Researcher: The site on this DUF1883 domain-containing protein offers a strand edge whose backbone needs hydrogen-bond partners, beside a mix of hydrophobic and charged side chains. How does a 90-residue minibinder satisfy both?

The target is: MSNFIHSREFLSAGDIVIVECDHQCNVRVMDDANFQDYRRGGQHRYYGGFYQRLPARIAIPHDGYWNTTIDLGGGRANIRYNIGYLKNRAA

The starting binder is: DNLKGYHITFTYGPDEKDFKFSFKPFGGNEEEARTPKEAAKLLLKEIGVDEAIKIVKAFLEAVKENPEIPKFVQKILEEILKLLEKAKAQ

Structure prediction before any mutation:
């Protein structure tokens, strides 16, 4: 069962996450600890939020592994999406 | 009922001619392009011209919103977009 789409990537400060989706959706970018809380339905901290209009463009605040999720707030739909990263090679 | 898609990574720098464009379908193997022409061909092959244009435009908007990103990155993305729009017009 897939209630959310997930991608984990090492990103550096100033890198950009770019999400396209053909449906309004929640797009969240969070560290590993907050992603575990997200998966368990707990309180968590993230960048992003609900997007009535896509693409979402989210800047990374510091180096680390970041988790990008797309979900429909409990809703279900067939959606087309992509997760893009714009990365500086120095990382 | 498929929520799957693909991931795209544009890696740039430090030299103004250096970039790598990576495409990875969910559950599949990564494919790379290192020139604007290769990137346009890869996108056309994998997702078609309309989707390719949409994605490149999204990257361009991200670059325009973030002035710390070197200007040559915008130029590379604009070249890719020009190639895709030319392909669509034909």
């Amino acid at each position: 069962m897939s209630n959310f789409i997930h991608s984990r990537e090492f990103l550096s400060a100033g890198d950009i996450v770019i999400v396209e989706c053909d449906h309004q959706c929640n797009v969240r970018v969070m560290d590993d600890a907050n992603f575990q809380d997200y998966r368990r339905g707990g309180q968590h901290r993230y960048y992003g939020g609900f997007y009535q209009r896509l693409p979402a463009r989210i800047a990374i605040p510091h180096d680390g592994y970041w988790n990008t999720t797309i979900d429909l707030g409990g809703g279900r739909a067939n959606i087309r999406y992509n997760i893009g990263y714009l990365k500086n090679r120095a990382a | 009922d498929n929520l799957k898609g693909y991931h795209i990574t544009f890696t740039y720098g430090p030299d103004e001619k250096d970039f790598k464009f990576s495409f990875k379908p969910f559950g599949g193997n990564e494919e790379e392009a290192r020139t604007p022409k290769e990137a346009a061909k890869l996108l056309l092959k994998e997702i078609g011209v309309d989707e390719a244009i949409k994605i490149v435009k999204a990257f361009l908007e991200a670059v325009k919103e973030n002035p710390e990103i070197p200007k040559f990155v915008q130029k590379i993305l604009e070249e890719i977009l020009k190639l895709l729009e030319k392909a669509k017009a034909q």

Modeller: The structures and binding effects here are all computed, not measured. The binder's first strand pairs with that edge, and its second helix lies across the adjoining sheet. Each variant is compared with the parent, the best design so far.

Researcher: What about Phe72His, in the binder's third helix, where Phe72 makes no lasting target contact?

Modeller: Predicted binding is unchanged, and Phe72 stays. Histidine doesn't engage the target either, and binder Glu61 and Ala62 lose their packing against target Arg57 at no apparent cost.

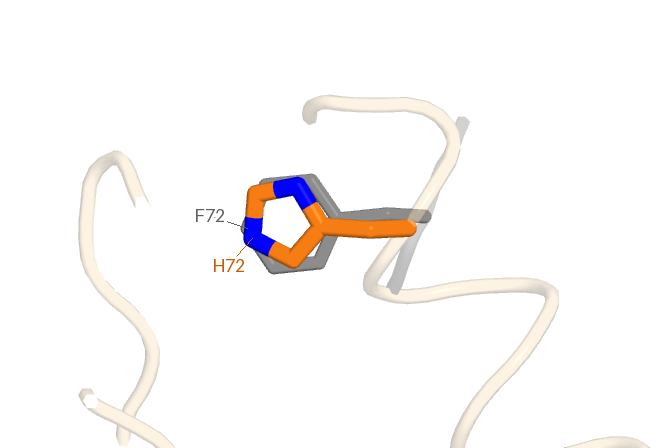
Phe72His, with no target residue near enough to draw; close-ups show old side chains gray, new ones orange and target residues blue. Dashes in these pictures mark polar contacts in a single prediction; only those that persist from model to model count as bonds in the text.

Researcher: In the second helix, Ile55 rests against target Asn82. What does Ile55Phe do?

Modeller: It is predicted to diminish binding. The ring reaches target Glu20 and Gly84 as well as Asn82, while binder Tyr6 loses its hydrogen bond to Asn82. The extra bulk may crowd the paired strands.

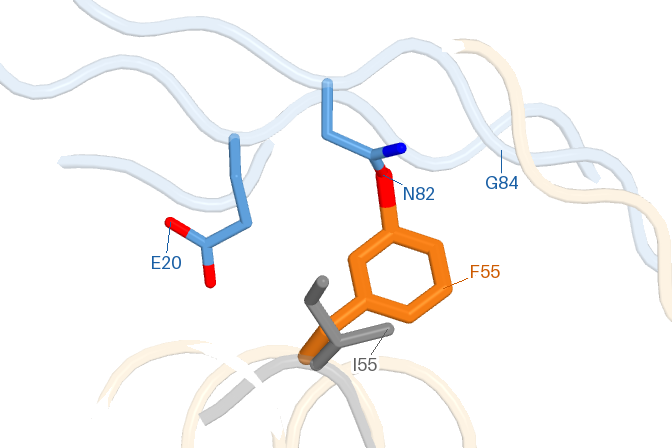
Ile55Phe with target Glu20, Asn82 and Gly84.

Researcher: And Glu61Gln, where that helix meets target Arg57?

Modeller: Predicted binding is unchanged. Glutamine lies against Arg57 too, suggesting that the charge here matters little.

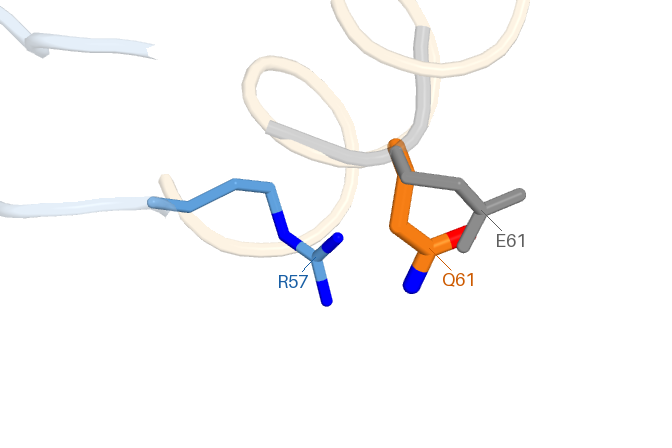
Glu61Gln beside target Arg57.

Researcher: Binder Asn66, in the following loop, touches target Ile16. How does Asn66Ile fare?

Modeller: Predicted binding is reduced. Isoleucine still touches Ile16, while contacts shift elsewhere: binder Val63 gains packing with target Leu86, for example, and binder Glu61 and Glu65 lose theirs with Arg57. A branched side chain may suit this loop poorly.

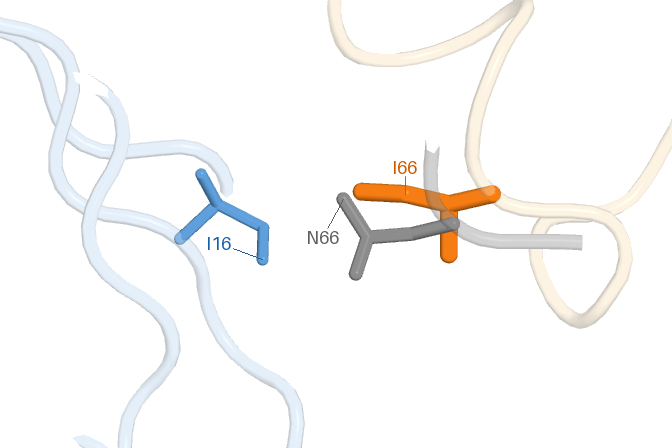
Asn66Ile beside target Ile16.

Researcher: In the first strand, His7 grazes target Ser7 and Ile83, and Ile8 pairs its backbone with target Ile83 and Tyr85. What about His7Asn with Ile8Arg?

Modeller: Together they reduce predicted binding. Asn7 hydrogen-bonds to Ser7, and Arg8 keeps the pairing, bonds to target Asn82 and touches Gly84. Binder Glu61 and Asn66 lose their packing, though. Partly burying a charge may be costly, but neither substitution can be blamed alone.

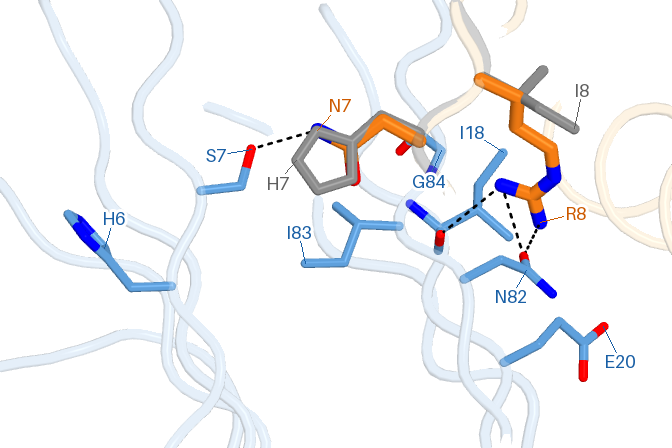
His7Asn and Ile8Arg with target residues including Ser7, Asn82, Ile83 and Gly84.

Researcher: Further along, Thr11 leans on target Arg89. Does Thr11Val matter?

Modeller: It leaves predicted binding unchanged. The similarly shaped valine keeps that contact, so the hydroxyl seems dispensable. Binder Asp18 also gains a backbone hydrogen bond to Arg89.

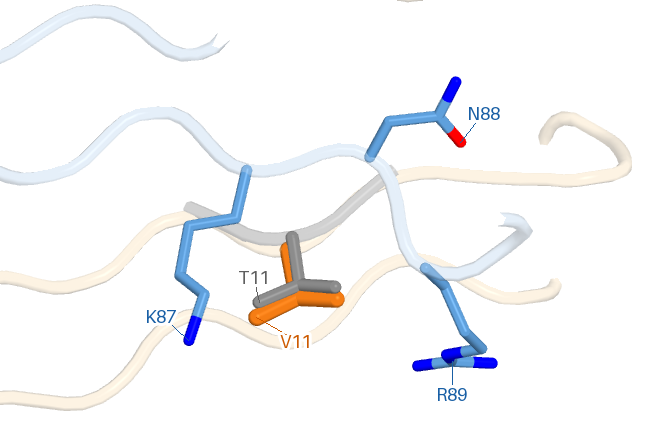
Thr11Val with target Lys87, Asn88 and Arg89.

Researcher: At the binder's N-terminus, Asp1 forms a salt bridge with target Arg76. What happens with Asp1Pro?

Modeller: Predicted binding holds level, so the starting design remains the parent. Proline trades the bridge for contact with target Ile5, and the second helix loses some packing. These changes may offset each other.

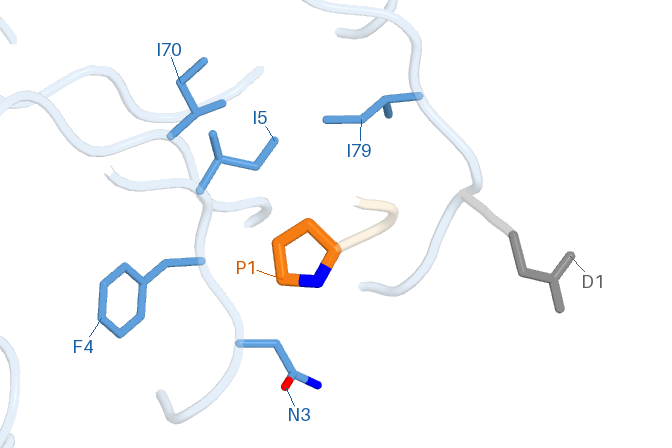
Asp1Pro, with the old binder overlaid on the new pose, near target Phe4, Ile5 and Ile79.

Researcher: Lys20, in the binder's second strand, has no stable target partner. What about Lys20Asp?

Modeller: Predicted binding is improved, and this variant becomes the parent. Aspartate only brushes target Arg89, so direct contact explains little. Replacing a positive charge with a negative one near that arginine plausibly helps.

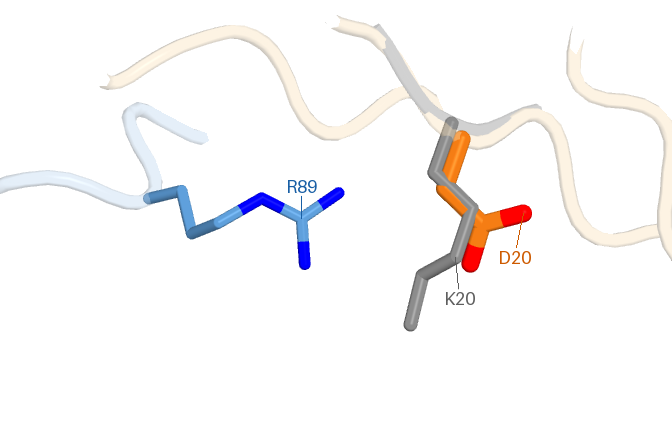
Lys20Asp near target Arg89.

Researcher: Leu3, in the binder's opening loop, sits against target Ile5 and Ile79. What does Leu3Ser do?

Modeller: It is predicted to boost binding, and is carried forward with Asp20. Serine scarcely reaches Ile79, so the contacts don't account for the gain. Perhaps a smaller residue lets the loop settle more easily.

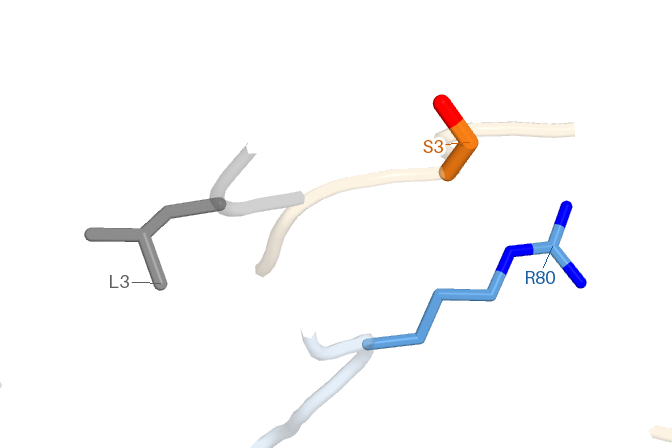
Leu3Ser, with the old binder overlaid on the new pose, near target Arg80.

Researcher: With Ser3 just reaching target Ile79, and third-helix Val73 grazing target Leu86, how does Ser3Asn with Val73Leu fare?

Modeller: Predicted binding is reduced. Asn3 contacts target Ile5 and Ile79 and bonds to the latter's backbone. Leu73 meets Leu86, while binder Phe10 loses its contact there. Either larger side chain might disturb the fit; their effects can't be separated.

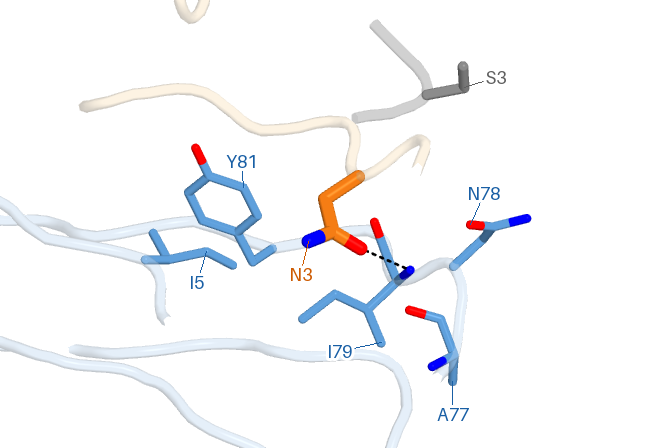
Ser3Asn, with the old binder overlaid on the new pose, near target Ile5, Asn78 and Ile79.

Researcher: Binder Glu61 still lies against target Arg57. What about Glu61Ala?

Modeller: No change in binding is predicted. Alanine hardly reaches Arg57, which suggests, along with the glutamine variant, that this position contributes little.

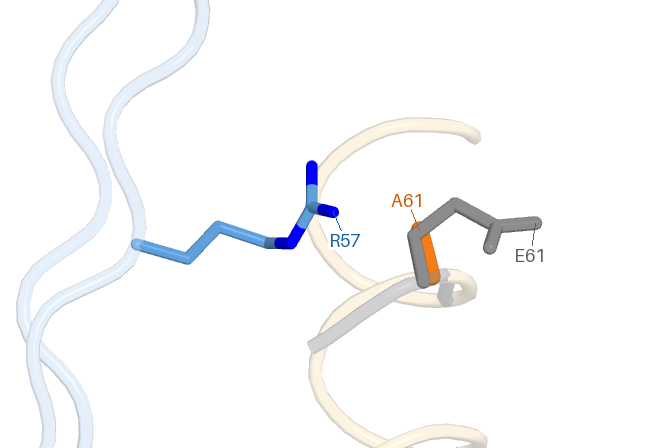
Glu61Ala beside target Arg57.

Researcher: First-strand Tyr6 pairs with the backbone of target Tyr81 and Ile83, and both touches and hydrogen-bonds to Asn82. And Tyr6Trp?

Modeller: Predicted binding is unchanged. Tryptophan preserves those interactions and adds contact with target Arg80, so either aromatic residue appears to serve.

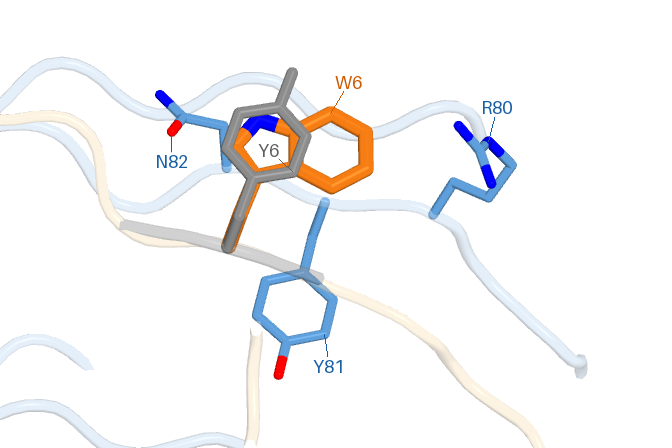
Tyr6Trp with target Arg80, Tyr81 and Asn82.

Researcher: What about Ile8Val, where the binder's backbone pairs with target Ile83 and Tyr85?

Modeller: The variant matches the parent in predicted binding. The pairing persists, and binder Thr9 gains contact with Tyr85. Both side chains are beta-branched and favor strands, which may be enough here.

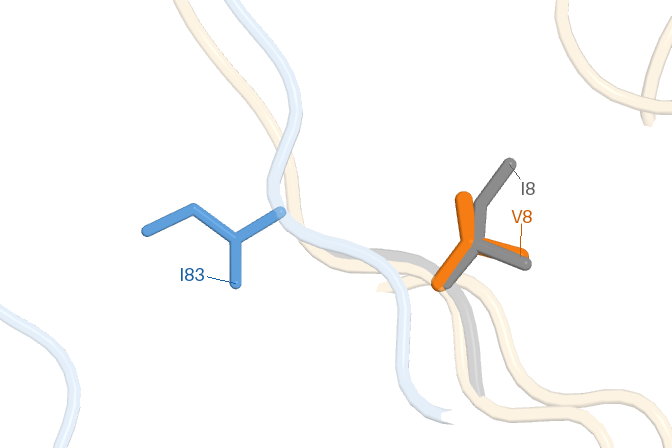
Ile8Val beside target Ile83.

Researcher: Second-helix Phe59 covers target Ile18, Gly84, Tyr85 and Leu86. What does Phe59Tyr do?

Modeller: Predicted binding stays about the same. Tyrosine keeps most of that packing and bonds to the backbone of Tyr85. Binder His7 gains a hydrogen bond to target Ile83, but binder Ile8 loses its own, and Tyr6 loses its bond to target Asn82. It looks like an even exchange.

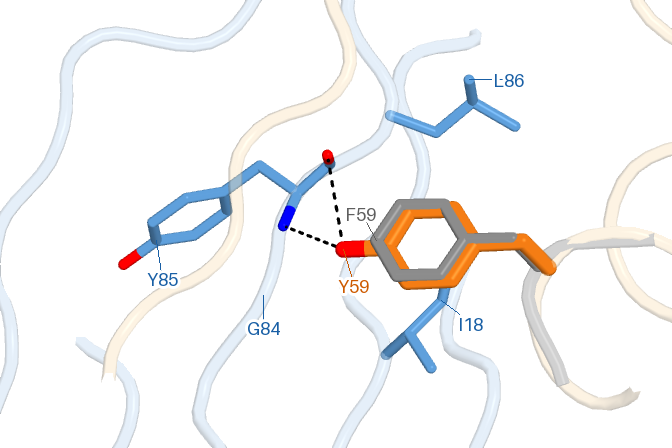
Phe59Tyr with target Ile18, Gly84, Tyr85 and Leu86.

Researcher: First-strand Thr9 touches target Lys87, while second-strand Lys24 has no regular target contact. What about Thr9Ile with Lys24Arg?

Modeller: The pair improves predicted binding, and both join the parent. Ile9 lies against target Tyr85 and Lys87, and Arg24 forms a salt bridge with target Glu9. Binder His7 and Phe26 also engage target Ser7 and Ile5, respectively, although binder Tyr6 loses its bond to Asn82. Added hydrophobic surface and arginine's reach could both help, but neither is isolated.

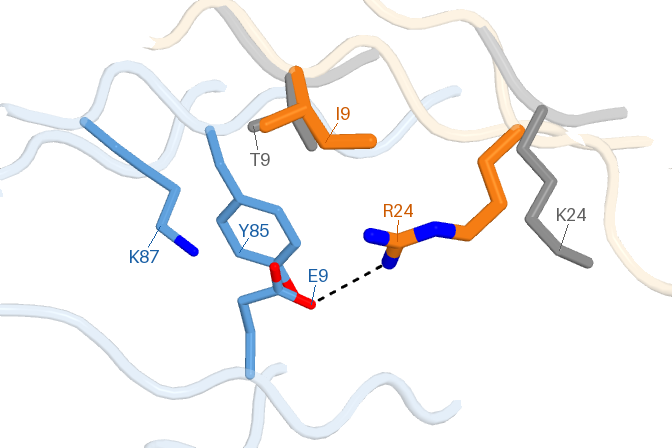
Thr9Ile and Lys24Arg with target Glu9, Tyr85 and Lys87.

Researcher: Second-helix Ala62 nestles against target Ile18 and Arg57. How does Ala62Trp fare?

Modeller: Predicted binding is unchanged, so alanine stays. Tryptophan contacts target Ile16, Arg57 and Ala59, and binder Lys54 forms a salt bridge with target Glu20. Binder Ile9 and Phe10 lose packing with target Lys87 and Leu86, possibly cancelling the gains.

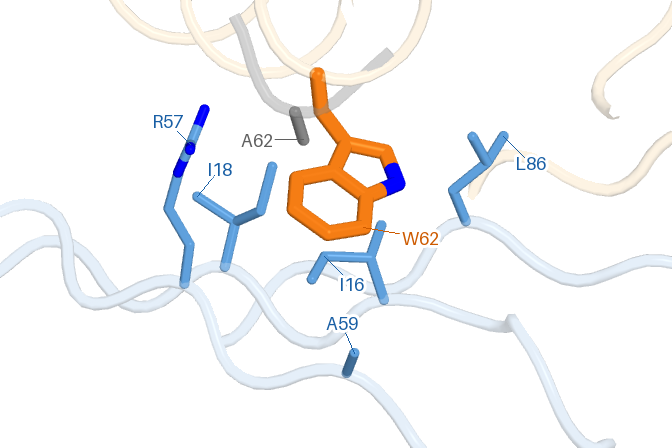
Ala62Trp with target Ile16, Ile18, Arg57, Ala59 and Leu86.

Researcher: Which design is best overall?

Modeller: The one carrying Leu3Ser, Thr9Ile, Lys20Asp and Lys24Arg. Its predicted binding is greatly improved over the start, and its interface is modelled with confidence.

Its sequence is: DNSKGYHIIFTYGPDEKDFDFSFRPFGGNEEEARTPKEAAKLLLKEIGVDEAIKIVKAFLEAVKENPEIPKFVQKILEEILKLLEKAKAQ

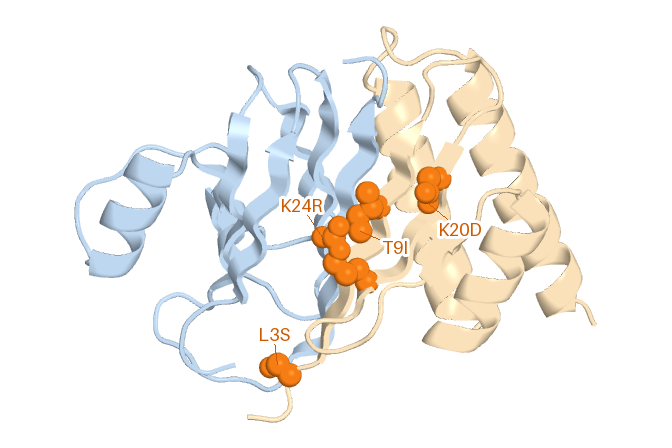
The final complex, with the target pale blue, the binder pale orange and side chains that differ from the start as orange spheres.

Researcher: So what does this target want from a binder?

Modeller: The predictions favor a long paired strand, with binder Lys4, Tyr6, Ile8, Phe10 and Tyr12 bonding to the target backbone from Ile79 to Arg89. An aromatic residue suits binder position 6, and a beta-branched one position 8. From the helix, an aromatic ring at 59 covers target Ile18 and Leu86, and binder Glu65 pairs with target Arg57. Binder positions 61 and 62 are tolerant.

They also favor a small residue at binder position 3, where serine in the final model bonds to the backbone of target Met1, Ala77 and Ile79. Aspartate at 20 suits the region near target Arg89, and isoleucine at 9 together with arginine at 24 engages target Tyr85 and Glu9.

The predictions disfavor phenylalanine at binder position 55, isoleucine at 66, and the pairs Asn7 with Arg8 and Asn3 with Leu73. Each of those variants adds contacts while losing others, so a new contact is best judged by what happens across the whole interface.